# Design review: an antibody Fv against an Ignisphaera aggregans CARD domain-containing protein

Target, the CARD domain-containing protein: MVKRKRDRLSILFDILKALSEEPQNPTKLAVLVNMPYDRLKKILDELVEKGLLQYEEQGRVRIYSLSKDGCKVYEELRRVRKVLQDYGLLD

Starting Fv, with VH and VL each numbered sequentially: VH: EVQLVESGGGLVQPGGSLRLSCAASGFTFSDYWMVWVRQAPGKGLEWVAFISPYADVTYYADTMKGRFTISRDNSKNTLYLQMNSLRAEDTAVYYCTRESKDKDILDVWGQGTLVTVSS VL: DIQMTQSPSSLSASVGDRVTITCSASSSVDNVYWYQQKPGKSPKPWIYRTSNLESGVPSRFSGSGSGTDFTLTISSLQPEDFATYYCQHEYNMRYTFGQGTKVEIK

Structure prediction before any mutation:
Amino acid sequence: MVKRKRDRLSILFDILKALSEEPQNPTKLAVLVNMPYDRLKKILDELVEKGLLQYEEQGRVRIYSLSKDGCKVYEELRRVRKVLQDYGLLD
Amino acid sequence: EVQLVESGGGLVQPGGSLRLSCAASGFTFSDYWMVWVRQAPGKGLEWVAFISPYADVTYYADTMKGRFTISRDNSKNTLYLQMNSLRAEDTAVYYCTRESKDKDILDVWGQGTLVTVSS
Amino acid sequence: DIQMTQSPSSLSASVGDRVTITCSASSSVDNVYWYQQKPGKSPKPWIYRTSNLESGVPSRFSGSGSGTDFTLTISSLQPEDFATYYCQHEYNMRYTFGQGTKVEIK
Repeated sequence: MVKRKRDRLSILFDILKALSEEPQNPTKLAVLVNMPYDRLKKILDELVEKGLLQYEEQGRVRIYSLSKDGCKVYEELRRVRKVLQDYGLLD
Repeated sequence: EVQLVESGGGLVQPGGSLRLSCAASGFTFSDYWMVWVRQAPGKGLEWVAFISPYADVTYYADTMKGRFTISRDNSKNTLYLQMNSLRAEDTAVYYCTRESKDKDILDVWGQGTLVTVSS
Repeated sequence: DIQMTQSPSSLSASVGDRVTITCSASSSVDNVYWYQQKPGKSPKPWIYRTSNLESGVPSRFSGSGSGTDFTLTISSLQPEDFATYYCQHEYNMRYTFGQGTKVEIK
């Protein structure tokens, strides 16, 4: 059982969940997922490269959102988490 | 036959609220991304909102954020649009439409329901 | 945001004329989608992924383009082609339509 730090899947889920509600700039996203900006930036770059996120530039700031593939991953993760919660295996 | 039928439009005063419904039939509703698009009289098409098959992802046009809520009930094959704090510029025909799974085009449209926001 | 600008806003042409409608994106896009709408009716899907005709669309219609510039062409205009045509693009789960091009038959 995870005791102190989020594993990579939980971090991915937190990012996707925050973006499922609306597109976000990286400063707000860092607060929403409780993560230092420099660490978040590397993860966002990876997720864009893998096609799960996309962004547009608004002035000097990037606004991130889910891609369709990111939406699919998030919906599948939500379904799996709900099943495990129904069995009492997740909070 | 694949069909979408909107209802719930009407005359409402500025600041008022209205809930639109869209009844789906002839296809597996829970498999599809659903979209609201509106058209002001004599004007072009404007996207309003988008919802994923299980309602876990919703996105809105910037001008509708905080005022409109898209939702769905897959057990009733129904899409909804809750509109609050209505303004004169929200006067339009509201279309319910479905995104094709493999072509990414909005392939099925309802007939539209008219919302008029006027004093 | 990507803006889609159609040209012309309206046109009048004779049966048999070749008609070209343009759709310009404010920055490069992968594909555009076209819809036909007749007065008092809902839009119909017409061309998907820039150049692919939807089922039932006559072969006199074609779509082409890349980058920022896209076209819908009617090789020989027929009376039933009188309609408004919209281009559309989806990016970042945001749907953007052009303002429309109204085609009238002389």

All structures and effects on binding here are computed estimates, not measurements.

## Step 1: VH D56->L

Variant VH D56->L shows a predicted loss in affinity against the starting design. The CDR-H2 aspartate lies against target Y74, E75 and R78 and forms a salt bridge with R78. Leucine is similar in size but cannot pair with a charge, which may be the cost. The variant has no reliably modelled pose, so its contacts cannot confirm this.

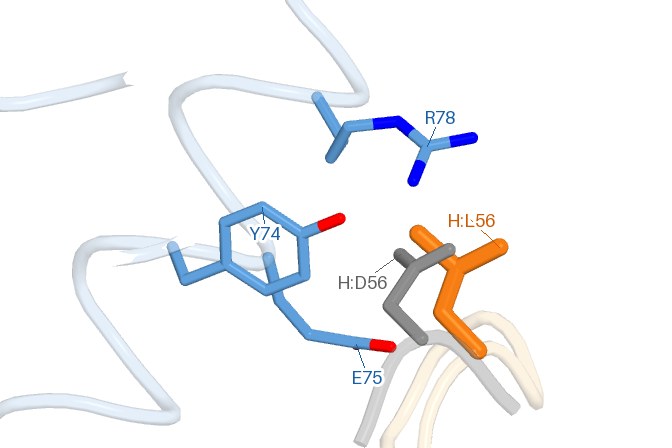
VH D56->L, with the old side chain in gray, the new one in orange, and target Y74, E75 and R78 in blue. Each close-up shows one of several predicted models, with close polar atoms joined by dashes; some don't hold up in repeat predictions, and the text doesn't count them.

## Step 2: VH Y54->A

VH Y54->A seems to diminish predicted affinity. This CDR-H2 tyrosine rests against target E75 and R79 and makes a backbone hydrogen bond to E75. Removing the ring plausibly removes useful packing, although the variant's placement is too uncertain to tell. The starting design remains the running best.

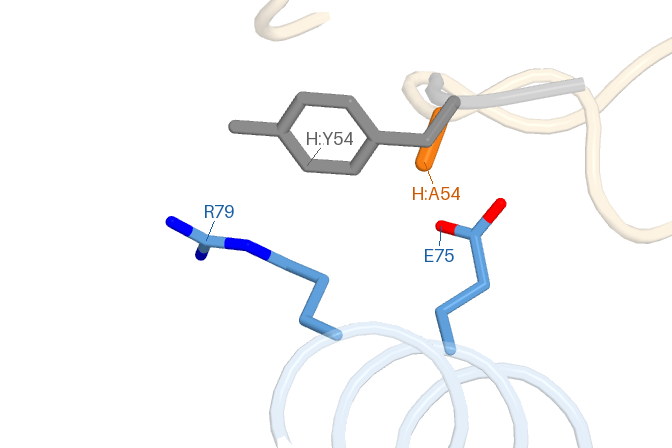
VH Y54->A near target E75 and R79, with the variant laid onto the earlier design's pose.

## Step 3: VH P53->A

With VH P53->A, the Fv is predicted to be a far better binder than the running best. Proline only grazes target E75, whereas alanine hydrogen-bonds to it through the backbone. Proline has no amide hydrogen, so the replacement probably helps by giving CDR-H2 a new donor for the carboxylate.

Elsewhere, VH W33 gains contact with target K68 and K72, and VH V57 with target Y74, while VL D1 loses its backbone hydrogen bond to target E56. The replacement is carried forward.

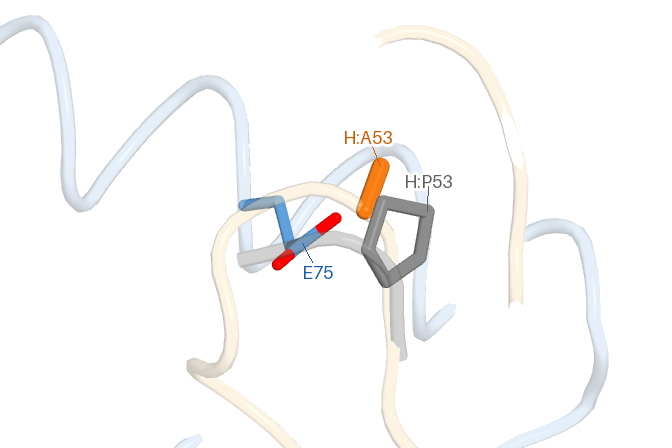
VH P53->A beside target E75.

## Step 4: VL E90->W

With VL E90->W installed, the Fv is expected to prove a greatly inferior binder. The CDR-L3 glutamate forms a salt bridge with target K68. Tryptophan spreads across target L66, S67, K68 and C71 but offers no charge, and the pose shifts. New hydrogen bonds appear elsewhere, but those from VH S52 and the VH A55 backbone to target E75 disappear. The wider contact apparently cannot repay these losses, and glutamate stays.

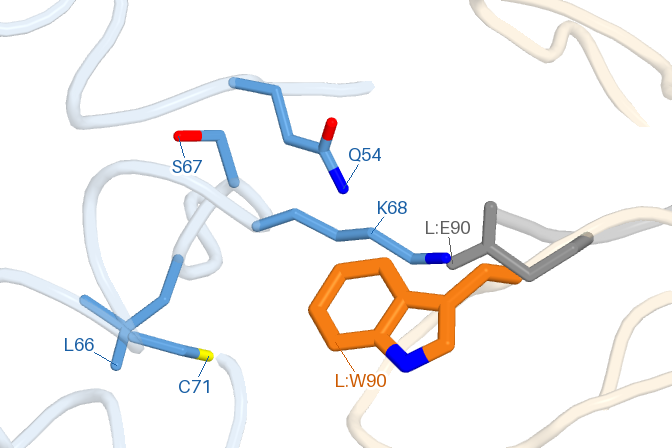
VL E90->W with target Q54, L66, S67, K68 and C71.

## Step 5: VL E90->P

On trying VL E90->P, modelled binding to the target drops. Proline still touches target K68 but cannot form the salt bridge, and VL N92 loses its packing against target L66. A new salt bridge from VH K65 to target E22 does not rescue the design. Both replacements of VL E90 keep contact with the lysine and lose the charge, which suggests the charge matters. The running best stands.

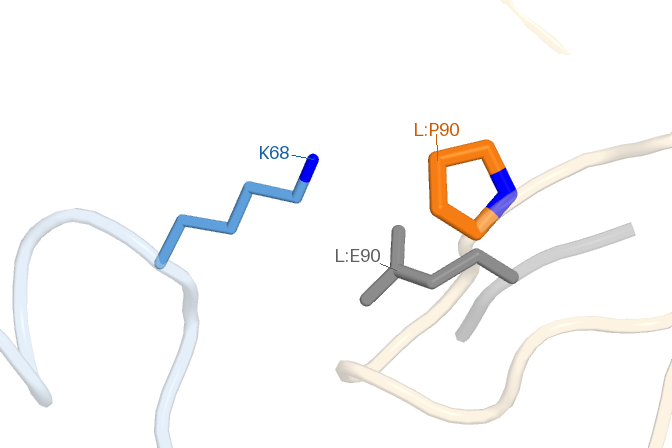
VL E90->P beside target K68.

## Step 6: VH S52->G

Variant VH S52->G gives a computed loss in affinity. The CDR-H2 serine sits against target E75 and hydrogen-bonds to it, while glycine hardly reaches it. The backbones of VH Y54 and A55 also lose their bonds to that glutamate, though VH W33 gains one. Serine, which is kept, probably both binds the carboxylate and helps shape the loop around it.

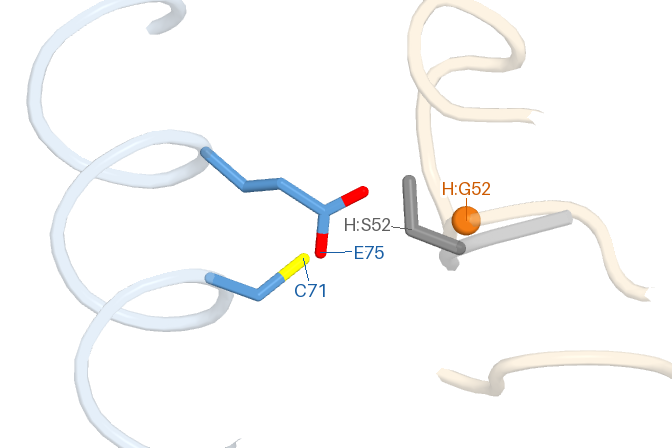
VH S52->G with target C71 and E75.

## Step 7: VL N92->R

VL N92->R seems to diminish predicted affinity sharply. The CDR-L3 asparagine hydrogen-bonds to target Q54, S65 and the backbone of L66. Arginine lies against target Q54 and S65 and reaches E56 for a salt bridge, but gives up those hydrogen bonds. A short amide appears to suit these strand residues better than a long cation, and asparagine stays.

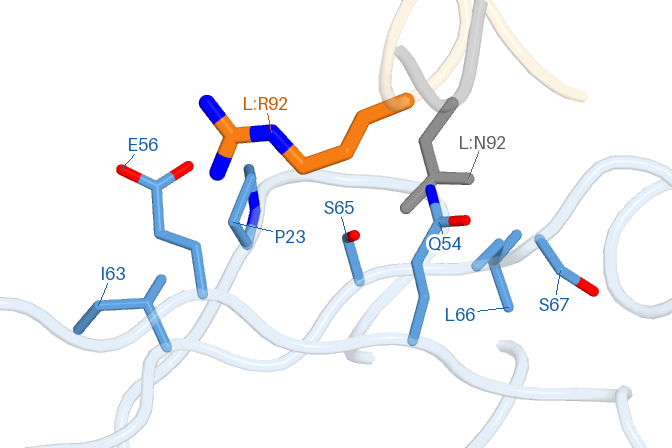
VL N92->R among target residues including Q54, E56, S65 and L66.

## Step 8: VH D56->N

VH D56->N is predicted to make a far poorer binder than the running best. Asparagine preserves the packing against target Y74, E75 and R78, and even exchanges a like-charge approach to E75 for a hydrogen bond. However, the salt bridge to target R78 goes, as does the bond from VH Y59 to the target L19 backbone. Since leucine also fares worse, the charge pair is likely worth the nearby repulsion. Aspartate is retained.

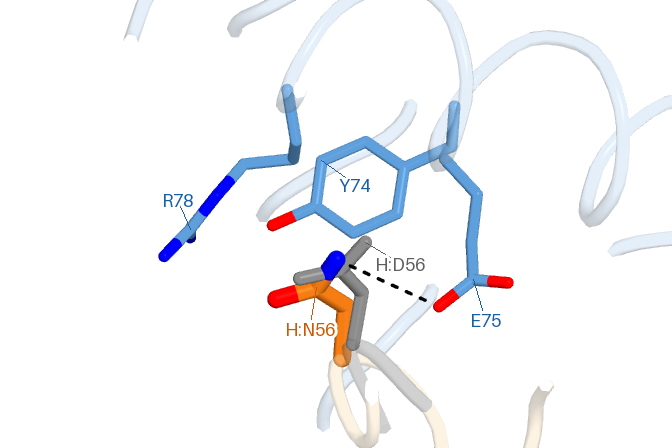
VH D56->N with target Y74, E75 and R78.

## Step 9: VH K101->S

With VH K101->S installed, the Fv is expected to prove a superior binder. Neither residue at this CDR-H3 position makes lasting contact with the target, and the only change elsewhere is the loss of the VH Y59 hydrogen bond to the target L19 backbone. The contacts do not explain the gain. The running best becomes VH P53->A + VH K101->S.

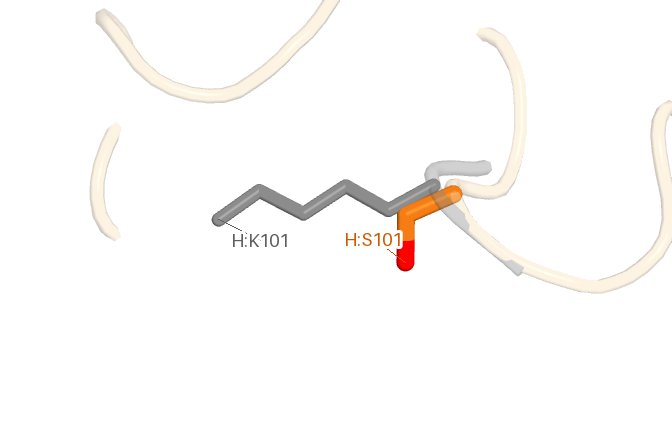
VH K101->S, with no target residue close enough to be drawn.

## Step 10: VL Y91->H

When VL Y91->H is tried, modelled binding drops steeply. The CDR-L3 tyrosine leans on target Q54 and E56. Histidine keeps the Q54 contact but trades packing against E56 for a hydrogen bond, while VL M93 gains contact with target L66. Coverage by the larger ring may matter more than a polar bond that must compete with water. Tyrosine remains.

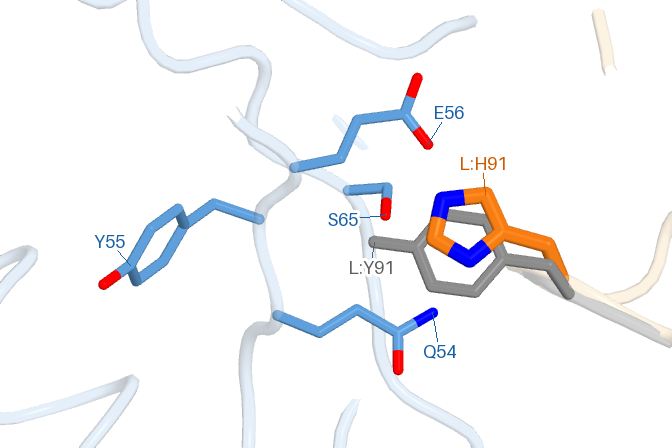
VL Y91->H with target Q54, Y55, E56 and S65.

## Step 11: VH Y54->K

Variant VH Y54->K shows a large predicted loss in affinity. Lysine keeps the packing and backbone bond to target E75 but loses contact with R79, whose positive charge may repel it. VH A53 also loses its backbone bond to target E75, and the VH Y59 hydrogen bond moves from the backbone of target S20 to that of L19. As with alanine, losing the ring is a plausible cause, and the variant is dropped.

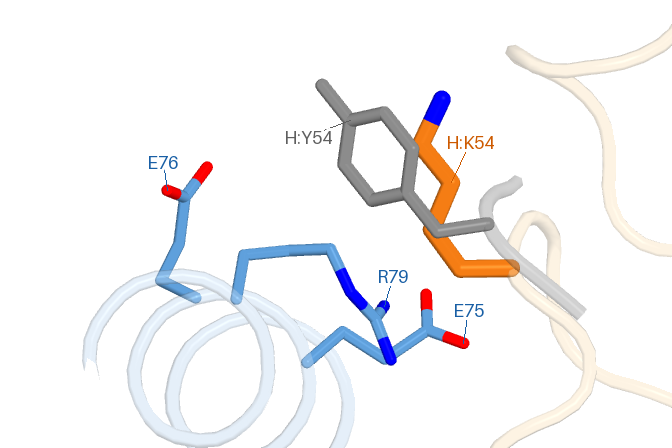
VH Y54->K with target E75, E76 and R79.

## Step 12: VH Y54->W

VH Y54->W seems to diminish computed affinity greatly. Tryptophan makes the same kinds of contact with target E75 and R79 as tyrosine, so the visible costs lie elsewhere: VH A55 loses its backbone bond to target E75, and VH Y59 lets go of target S20. The bulkier ring may disturb how CDR-H2 sits. Aromatic character alone appears insufficient, and tyrosine stays.

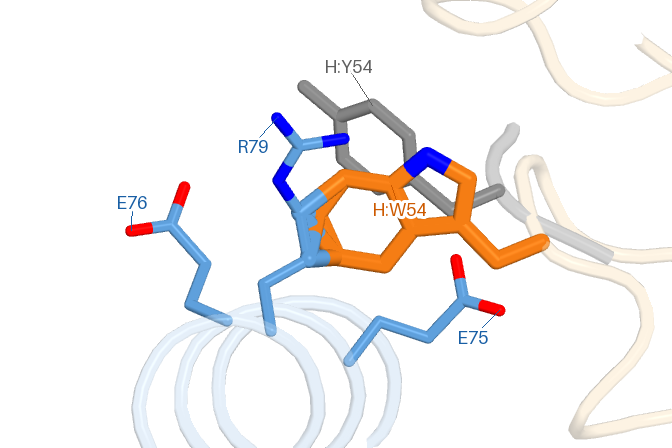
VH Y54->W with target E75, E76 and R79.

## Step 13: VH A55->Q

With VH A55->Q, the prediction is a much poorer binder than the running best. Alanine bonds to target E75 through its backbone, whereas glutamine makes only glancing contact. Packing is also lost between VH D56 and target E75, VH Y59 and target S20, and VL Y91 and target E56. This part of CDR-H2 may be unable to hold its position with a longer side chain. Alanine is kept.

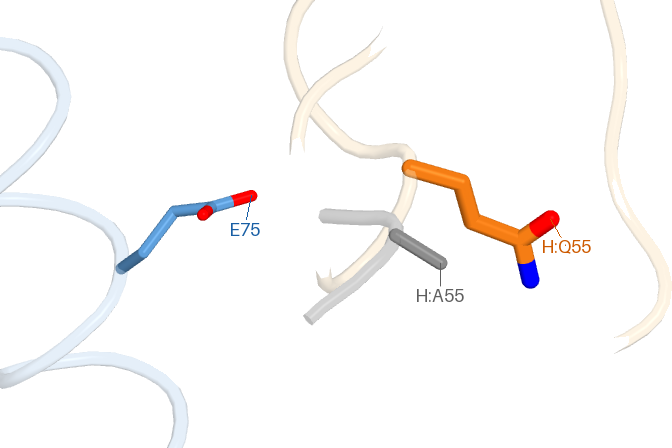
VH A55->Q beside target E75.

## Step 14: VH W33->F

Once VH W33->F is installed, the Fv is expected to be a superior binder. The smaller CDR-H1 ring still covers target K68, C71 and K72. Around it, VH Y54 gains a hydrogen bond to target R79, VH E99 settles against target K68, and VL N92 regains its bond to the target L66 backbone. Phenylalanine may let the other loops seat more closely, and it joins the running best.

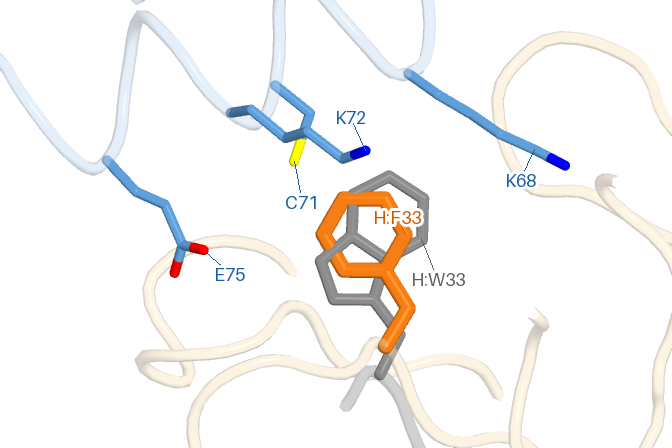
VH W33->F with target K68, C71, K72 and E75.

## Step 15: VL N92->P

On trying VL N92->P, modelled binding falls. Asparagine touches target S65 and hydrogen-bonds to the L66 backbone, while proline merely brushes target Q54. VH gains some packing, but VH Y59 loses target S20 and VH E99 its packing against target K68. As with arginine, the missing bond to the target backbone is a likely contributor. The replacement is not kept.

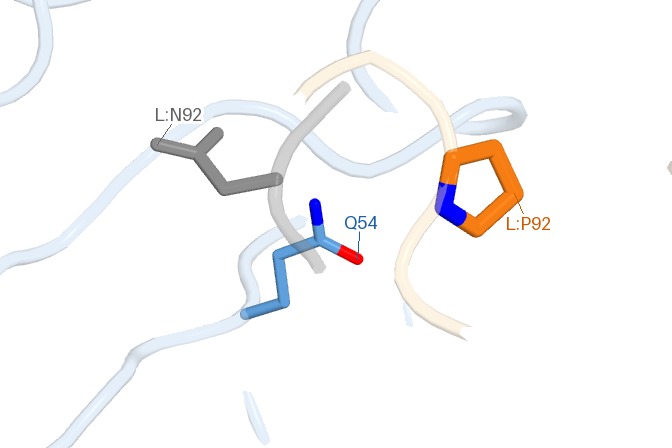
VL N92->P near target Q54, with the old binder laid onto the new pose.

## VH W33->F + VH P53->A + VH K101->S

This combination is the overall best. It is predicted to bind far better than the starting design, with a confidently modelled interface.

Final Fv: VH: EVQLVESGGGLVQPGGSLRLSCAASGFTFSDYFMVWVRQAPGKGLEWVAFISAYADVTYYADTMKGRFTISRDNSKNTLYLQMNSLRAEDTAVYYCTRESSDKDILDVWGQGTLVTVSS VL: DIQMTQSPSSLSASVGDRVTITCSASSSVDNVYWYQQKPGKSPKPWIYRTSNLESGVPSRFSGSGSGTDFTLTISSLQPEDFATYYCQHEYNMRYTFGQGTKVEIK

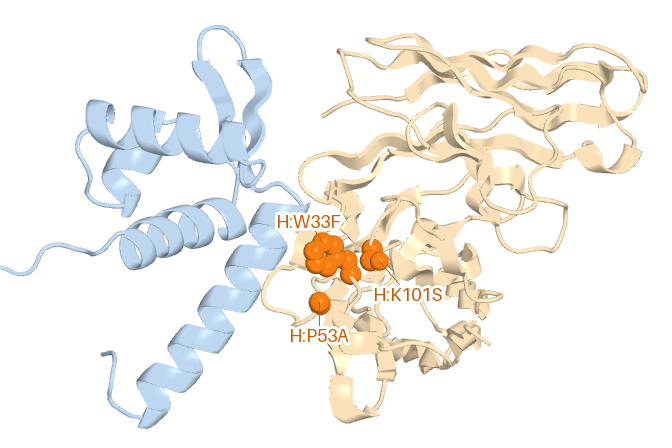
The whole final complex, with the target in pale blue, the binder in pale orange, and the side chains of VH F33, A53 and S101 as orange spheres.

## What this target wants

The predictions favor a CDR-H2 that cradles target E75, on a helix, with the VH S52 hydroxyl and the backbone of VH 53 to 56. Alanine suits VH 53 and 55, tyrosine at VH 54 meets target R79, and aspartate at VH 56 pairs with target R78.

They also favor acidic side chains around target K68, supplied by VL E90, VH E99 and VH D104, though only VL E90 is tested. VH F33, VH V57 and VL M93 give target C71 a hydrophobic cover, with phenylalanine preferred to tryptophan at VH 33. Along the strands, tyrosine at VL 91 covers target Q54 and E56, and asparagine at VL 92 bonds to the target L66 backbone. Serine is preferred to lysine at VH 101, for no evident structural reason.

The predictions argue against neutralizing VH D56 or VL E90, placing proline at VH 53, VL 90 or VL 92, removing the VH S52 hydroxyl or VH Y54 ring, and adding bulk at VH 54 or 55. They also disfavor trading the existing fit of VL Y91 or N92 for a new polar bond to target E56.